# Fitting a nanobody to a PspA-associated domain

The surface this nanobody covers combines short strands, a long loop and part of a helix, with hydrophobic side chains lying among charged ones. It belongs to a PspA-associated domain-containing protein from the Terrabacteria group.

Target sequence: MIIRLLGQGQFDVSEETVAALNELDAALQAAVDRGDELAFRQALGEMLVLVQERGHRLPDDYLGPSDLVLPPADATVEEVRALLGEEGLIPG

Starting nanobody: QLQLQESGPGLVKPSETLSLTCTVSGGGISFIRSAYGWIRQPPGKGLEWIGDIYFGGYTDYNPSLENRVTISVDTSKNQFSLKLSSVTAADTAVYYCARQEYRNRGGGASMVRGQGTLVTVSS

Predicted complex (target, then binder):
């Protein structure tokens, strides 16, 4: 799975890491729904760290599309709410 | 069905700014799991990603071009645009606008692309 971290580039991420991200996505979605900024910041931060630490960064000249895009660490709850739609950030 | 159409000058002088507009029809501009951007193909070469604009105005650009590229959107006109400054003959290419949709629960990533417009950089 190819995930773009805005401002950082594209990462190739294993299915095991995607499963861990799905759990964090549920926490993120719940935090957004109730307006809990602390929980939102924690879940988003953990998602970004997981991709950075467990993913393999693709070269800058890689042309393949991203399967997912994660918001940057400083994204607001409102910006992420507009992104979530009905399915959350991680499909599944 | 969503359609994208490039428009702008086909000839640009060196050192000037290349300016293209993409008009979206058959639907509106939405940033829910979608981004809008530009790719190009220089003559006899492969495709080169230029950049995309995401929700909240966030942009990601090809690092080789990032100091010369601006992508912007006007949702009221269903348009997004490319500005590439300080062009040289190396910027001669067919330019395509595109909408990318990330994976969702019902499918994989997809792309809708315009027909392309040739821009020649020449004195």
């Amino acid at each position: 799975m190819i995930i773009r971290l805005l401002g950082q580039g594209q990462f190739d991420v294993s299915e095991e890491t995607v499963a861990a991200l799905n759990e964090l996505d549920a926490a993120l979605q719940a935090a957004v729904d109730r307006g809990d900024e602390l929980a939102f910041r924690q879940a988003l931060g953990e998602m970004l760290v997981l991709v950075q630490e467990r993913g393999h960064r693709l070269p800058d000249d890689y042309l393949g599309p991203s399967d997912l895009v994660l918001p940057p660490a400083d994204a607001t709850v409102e910006e992420v709410r507009a992104l979530l739609g009905e399915e959350g950030l991680i499909p599944g | 069905q969503l359609q994208l159409q490039e428009s702008g000058p086909g000839l640009v002088k060196p050192s000037e700014t290349l300016s293209l507009t993409c008009t979206v029809s058959g639907g509106g501009i939405s940033f829910i799991r979608s981004a809008y951007g530009w790719i190009r193909q220089p003559p006899g070469k492969g495709l080169e990603w230029i950049g995309d604009i995401y929700f909240g105005g966030y942009t990601d650009y090809n690092p080789s071009l990032e100091n010369r590229v601006t992508i912007s959107v006007d949702t009221s006109k269903n348009q997004f645009s490319l500005k590439l400054s300080s062009v040289t003959a190396a910027d001669t290419a067919v330019y395509y606008c595109a909408r990318q949709e990330y994976r969702n629960r019902g499918g994989g990533a997809s792309m809708v692309r315009g027909q392309g417009t040739l821009v020649t950089v020449s004195s």

Numbering is sequential along each chain and follows no antibody scheme. None of these binders has been made or assayed, so all structures and outcomes are computed. Each trial modifies the best design so far, called the reference, and is compared with it.

## Trial 1: D60S

What does serine do in place of this CDR2 aspartate?

Result: Predicted binding is reduced. Binder Asp60 forms a salt bridge with target Arg4, rests against Leu6 and hydrogen-bonds to the Gly7 backbone. The serine variant cannot be placed reliably, plausibly because a short, neutral side chain cannot replace the charge pair.

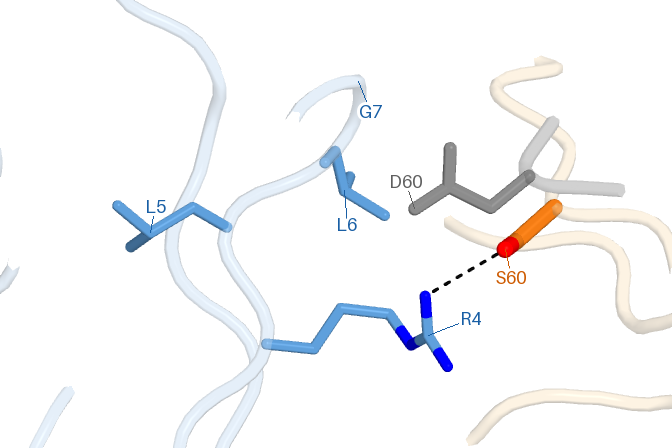
D60S, with the old side chain gray, the new one orange and target Arg4, Leu6 and Gly7 blue. Only one of the repeated predictions is pictured each time, with dashes for its possible hydrogen bonds; the text goes by what most predictions agree on, which may be fewer bonds.

## Trial 2: R33K/N104Y

How do lysine in CDR1 and tyrosine in CDR3 fare together?

Result: The pair underperforms in silico. In the reference, binder Arg33 makes a salt bridge with target Glu87, and Asn104 grazes target Pro91. The variant's position is uncertain, and neither change can be singled out.

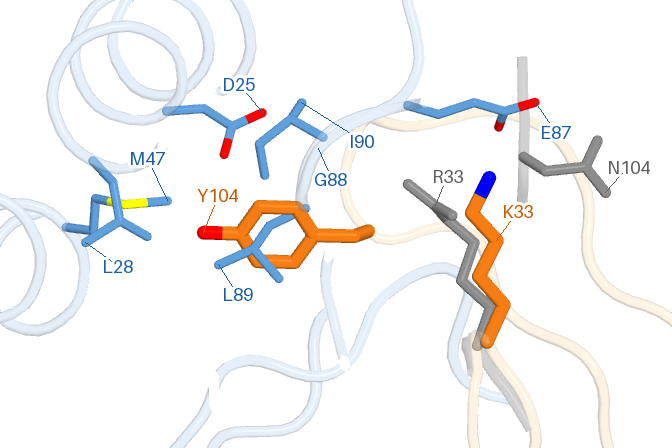
R33K/N104Y overlaid on the reference pose, near target Asp25, Glu87 and Ile90.

## Trial 3: Y102F

What if this CDR3 tyrosine loses its hydroxyl?

Result: The variant is predicted to bind more tightly and becomes the reference. Both rings lie against target Val69, and binder Arg103 gains contact with target Met1. A less polar ring may suit the hydrophobic valine better.

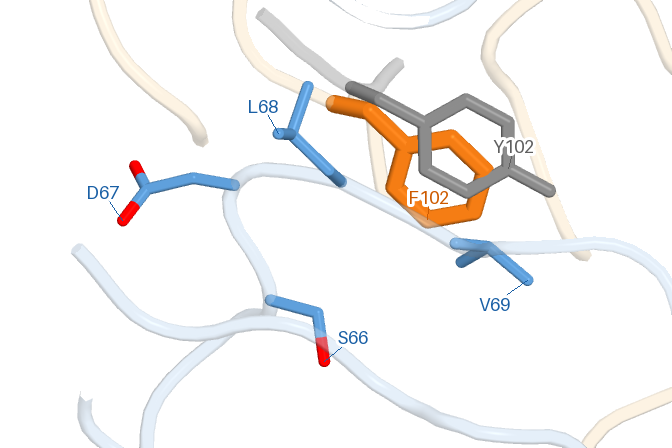
Y102F beside target Asp67, Leu68 and Val69.

## Trial 4: F31V/Y54F/F55E/F102V

What happens when aromatics change in all three CDRs?

Result: This is expected to reduce affinity sharply. Binder Tyr54 normally hydrogen-bonds to target Arg4, Phe55 meets target Leu6, Pro71, Glu79 and Leu83, Phe102 covers target Val69, and Phe31 brushes target Leu83. No dependable complex emerges for the variant. Glutamate in a greasy patch beside an acid looks unfavorable, but any of the changes could contribute.

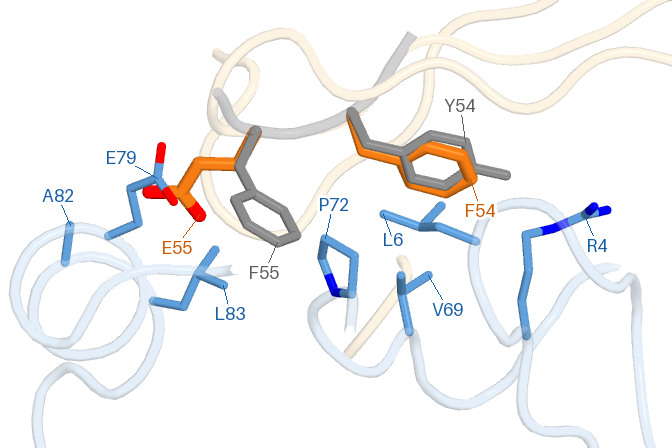
Y54F and F55E among target Arg4, Leu6, Glu79 and Leu83.

## Trial 5: G56A/A109P

What comes of alanine in CDR2 and proline in CDR3?

Result: Predicted binding is improved, and both are carried forward. Binder Ala56 settles against target Glu79, which glycine hardly reaches. Pro109 keeps alanine's contacts with target Pro65 and Asp67 and adds Ser66. Either change may fill space or steady its loop.

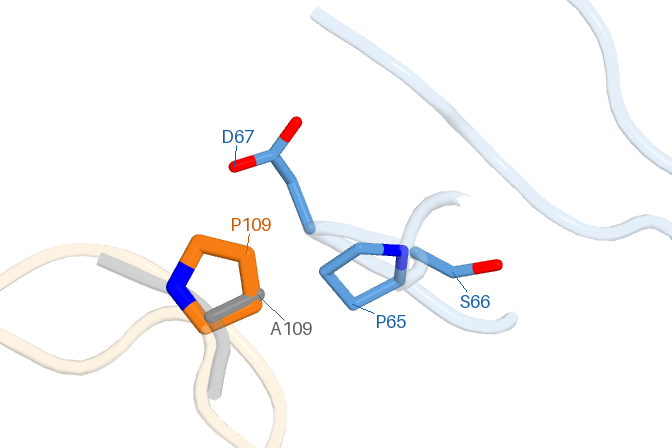
A109P beside target Pro65, Ser66 and Asp67.

## Trial 6: E101N/N104M

How does CDR3 respond to asparagine and methionine here?

Result: The pair is expected to hurt badly. Binder Glu101 and Asn104 only skim target Ser66 and Pro91, respectively, and their replacements make no lasting contact. Binder Arg105 also loses touch with target Glu87, so the cost may come from a shift in the loop.

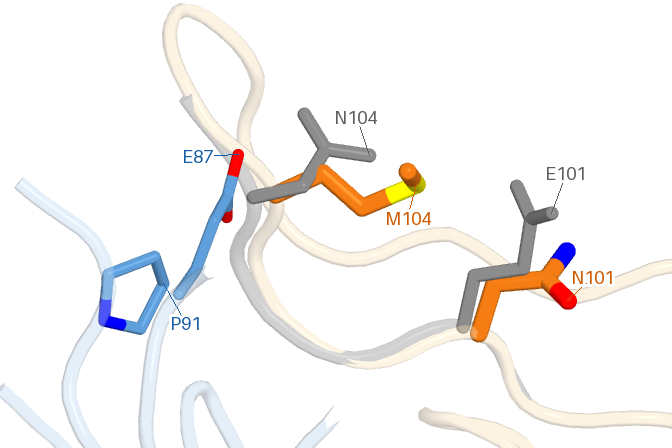
E101N/N104M with target Glu87 and Pro91.

## Trial 7: Y58L/R103K

What about leucine in CDR2 with lysine in CDR3?

Result: The variant is predicted to bind much more weakly. Binder Lys103 keeps arginine's contacts with target Met1 and Asp67, including the backbone hydrogen bond. Leu58 still meets target Leu6 and Pro72 but loses tyrosine's packing and hydrogen bond with Glu79. That points toward position 58 without isolating it.

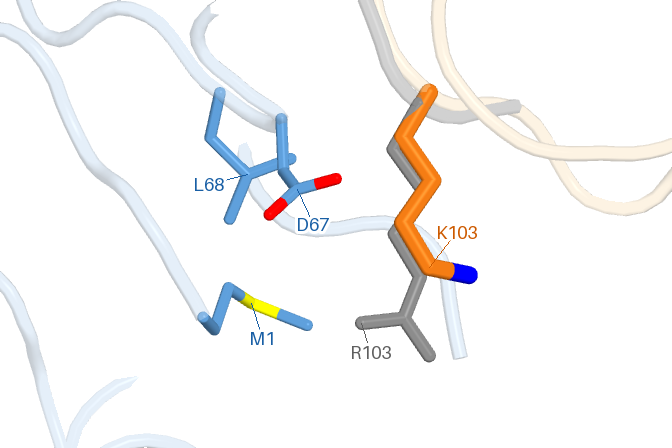
R103K beside target Met1, Asp67 and Leu68.

## Trial 8: R33L

What if this CDR1 arginine becomes hydrophobic?

Result: Predicted binding is greatly reduced. Binder Arg33 lies against target Glu87 and Pro91, pairing with the glutamate's charge and hydrogen-bonding to the Gly88 backbone. Leucine merely brushes target Leu83, and binder Pro109 loses target Ser66. Arginine's reach and polar tip probably matter in this reference.

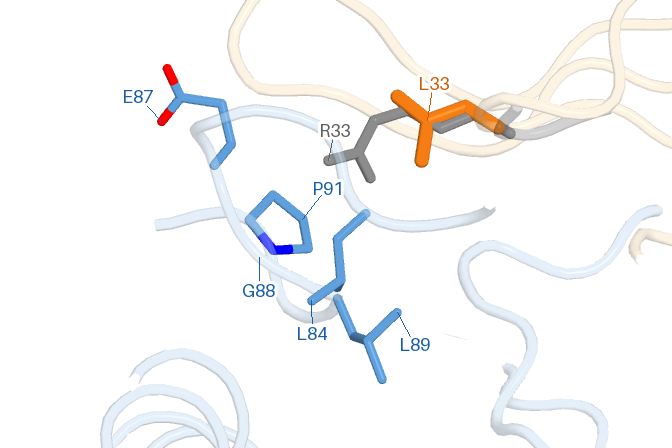
R33L near target Glu87, Gly88 and Pro91.

## Trial 9: F102Y

What does restoring the CDR3 hydroxyl do now?

Result: It is expected to reduce affinity. Tyrosine keeps target Val69 and adds Leu68, and binder Arg103 reaches target Pro91, but binder Phe55 loses target Glu79. As in trial 3, the predictions prefer phenylalanine, despite tyrosine's added contacts.

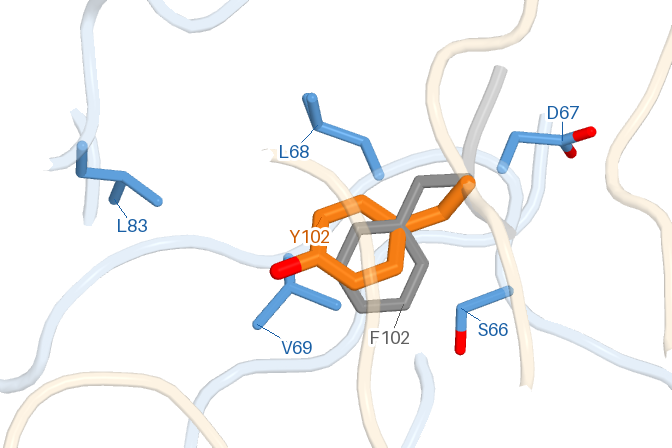
F102Y with target Leu68, Val69 and Leu83.

## Trial 10: F102Y/R103M/N104G/P109A

How does that tyrosine fare within a broader CDR3 rewrite?

Result: The set underperforms in silico. Binder Tyr102 spreads onto target Asp67 and Leu68, and Gly104 adds a backbone hydrogen bond to Asp67. However, Met103 retains only its backbone bond, Ala109 touches only target Pro65, and binder Phe55 and Arg105 lose target Glu79 and Glu87, respectively. The lost packing may outweigh the gains.

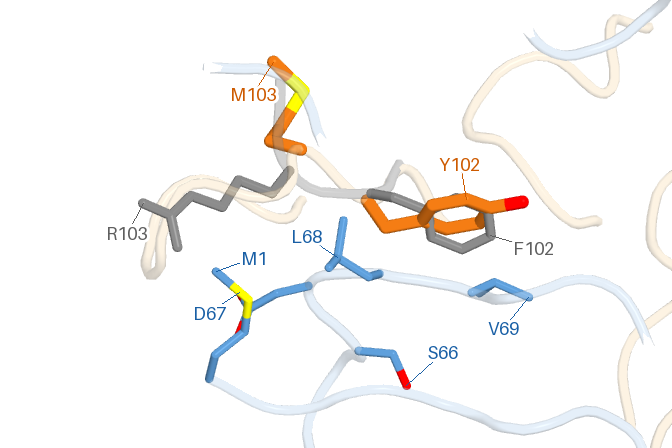
F102Y and R103M near target Met1, Asp67 and Val69.

## Trial 11: N104T

Does threonine at this CDR3 position make a difference?

Result: Predicted binding is essentially unchanged, so the reference stays. Asparagine grazes target Pro91, and threonine grazes both Glu87 and Pro91, with neither engaging firmly.

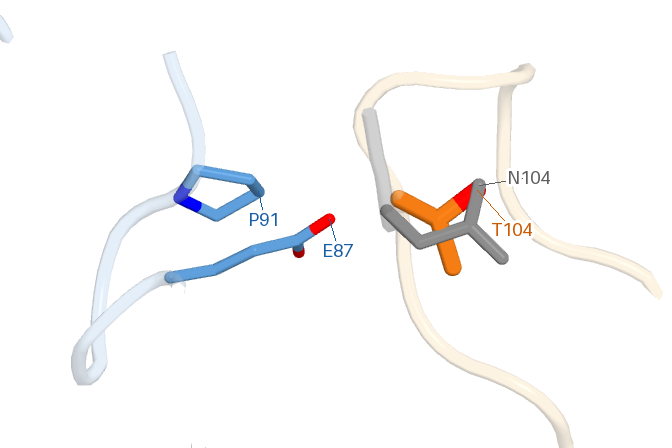
N104T beside target Glu87 and Pro91.

## Trial 12: F55Y/D60N/F102A/R103Y

What follows from two changes each in CDR2 and CDR3?

Result: They are expected to hurt considerably. The original residues span the site: Phe55 at target Pro71, Glu79 and Leu83, Asp60 at target Arg4, Phe102 at target Val69, and Arg103 at target Met1 and Asp67. The variant has no trustworthy placement, perhaps because several anchors change at once.

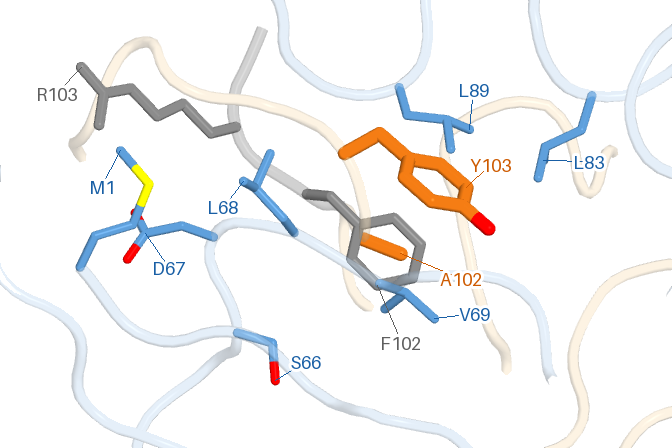
F102A and R103Y overlaid on the reference pose, near target Met1, Asp67 and Val69.

## Trial 13: Y58K/D60Y

How does CDR2 take to lysine and tyrosine here?

Result: Much weaker binding is predicted. The changes remove the side chains that hydrogen-bond to target Glu79 and pair with target Arg4. Those losses are a plausible cause, though the new arrangement is too uncertain to interpret.

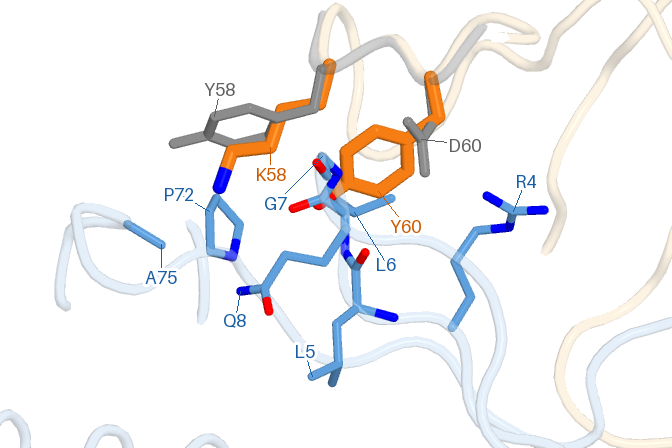
Y58K/D60Y overlaid on the reference pose, near target Arg4, Leu6 and Pro72.

## Trial 14: Y58S

What if this CDR2 tyrosine alone shrinks to serine?

Result: The change is expected to reduce affinity steeply, and no reliable binding geometry emerges. Serine keeps a hydroxyl but probably cannot cover target Leu6 and Pro72 or reach Glu79 as tyrosine does.

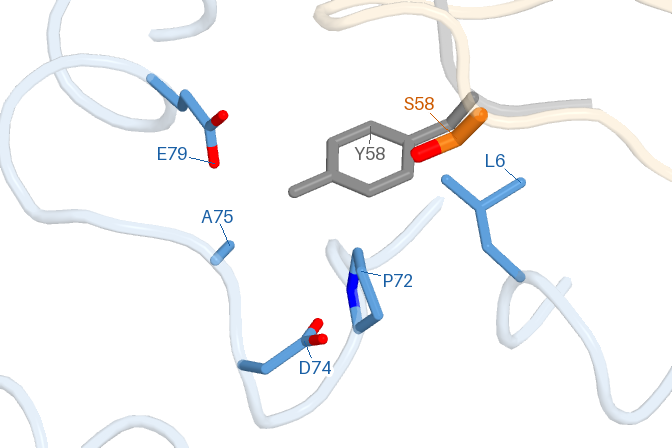
Y58S with target Leu6, Pro72 and Glu79.

## Trial 15: S30N/E101S/N104T/G108P

What do one CDR1 change and three in CDR3 add up to?

Result: The combination outperforms in silico and becomes the reference. Binder Asn30, Ser101 and Pro108 make no persistent target contact, and Thr104 only skims target Glu87 and Pro91. Elsewhere, binder Arg105 gains a hydrogen bond from its backbone to target Glu87, while Arg103 loses target Met1. Loop shape may explain the gain, but no single change can claim it.

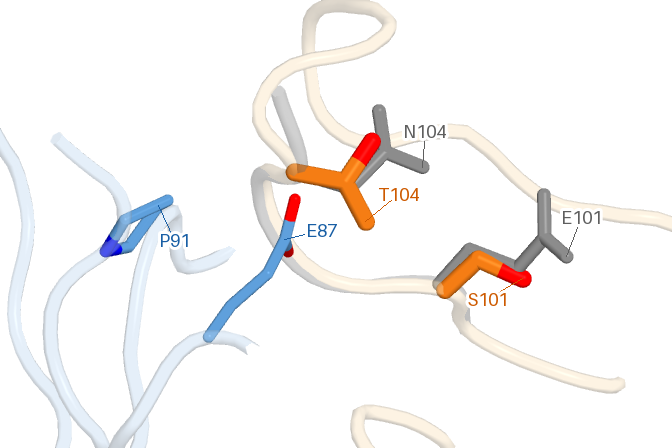
N104T and E101S with target Glu87 and Pro91.

## Trial 16: G106N

What if this CDR3 glycine gains a side chain?

Result: Predicted binding stays about level, and the change is not kept. Neither residue holds a contact with the target.

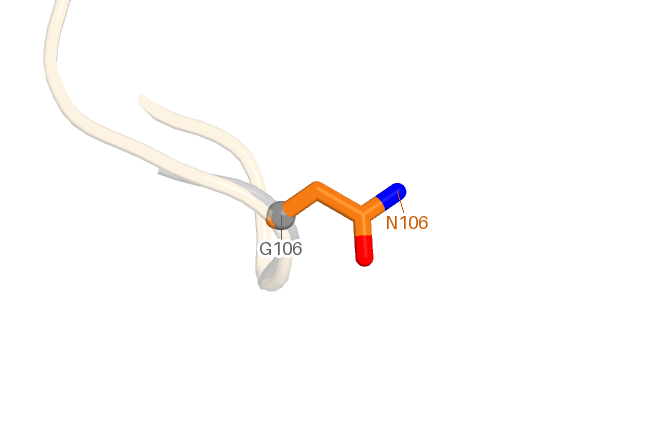
G106N, with no target residue near enough to draw.

## Trial 17: F31L

How does leucine compare with phenylalanine in CDR1?

Result: It is expected to enhance affinity and is carried forward. Phe31 brushes target Leu83, whereas Leu31 has no stable contact. Binder Ile32 now meets target Ala82 and Leu83, and Phe55 reaches target Val69. Binder Arg33 gives up its salt bridge to target Glu87 and its hydrogen bonds to the Gly88 and Leu89 backbones. CDR1 seems to trade polar contacts for hydrophobic ones.

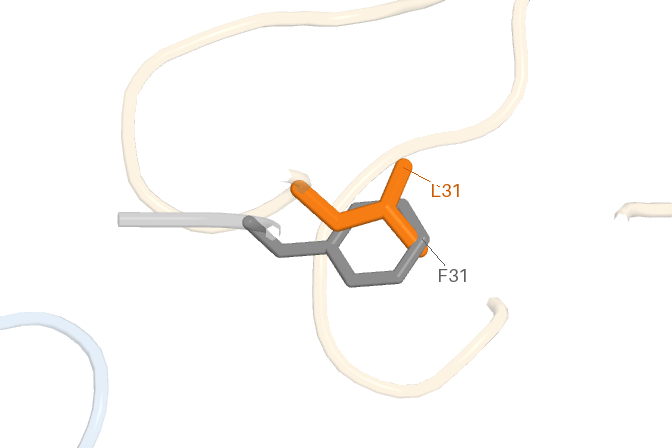
F31L, with no target residue within drawing range.

## Trial 18: P109A

What happens when this CDR3 proline returns to alanine?

Result: Predicted binding is about the same, so proline stays. Alanine keeps target Pro65 and Asp67 but loses Ser66. Binder Arg103 regains target Met1, while Arg105 loses its salt bridge to target Glu87. Proline appears dispensable in this background.

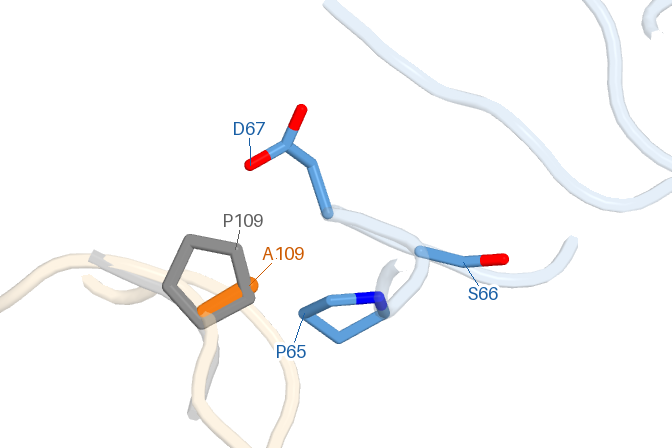
P109A beside target Pro65, Ser66 and Asp67.

## The resulting design

The best design comes from trial 17 and carries S30N/F31L/G56A/E101S/Y102F/N104T/G108P/A109P. It far outperforms the start in silico, with a confidently modelled interface.

Final sequence: QLQLQESGPGLVKPSETLSLTCTVSGGGINLIRSAYGWIRQPPGKGLEWIGDIYFAGYTDYNPSLENRVTISVDTSKNQFSLKLSSVTAADTAVYYCARQSFRTRGGPPSMVRGQGTLVTVSS

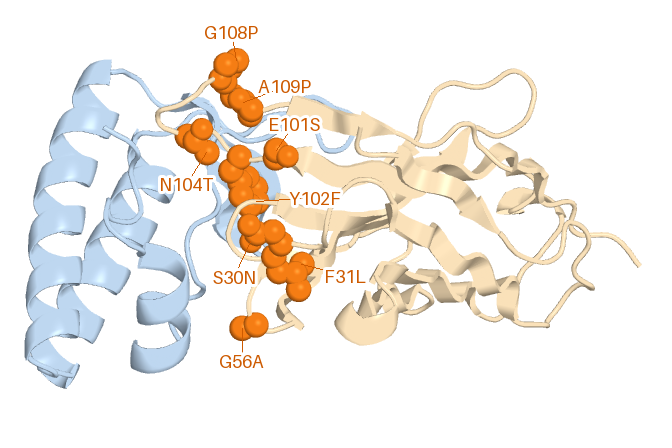
The final complex, with the target pale blue, the binder pale orange and side chains that differ from the start as orange spheres.

## What this target wants

The predictions favor an aromatic CDR2 with an acidic anchor. Single changes support binder Asp60 opposite target Arg4, and Tyr58 spanning target Leu6, Pro72 and Glu79. Binder Tyr54 hydrogen-bonds to target Arg4, and Phe55 covers target Val69, Pro71 and Leu83, though neither is varied alone.

In CDR3, they favor phenylalanine over tyrosine at 102, against target Val69. In the best model, binder Arg103 and Arg105 pair with target Asp67 and Glu87, respectively. In CDR1, leucine is preferred at 31, apparently letting Ile32 reach the target helix.

The predictions argue against serine at binder position 58 or 60, against replacing several anchors together, and against leucine at 33, at least while Arg33 holds its salt bridge. Positions with little direct contact also deserve care, since changing them can alter how their neighbors meet the target.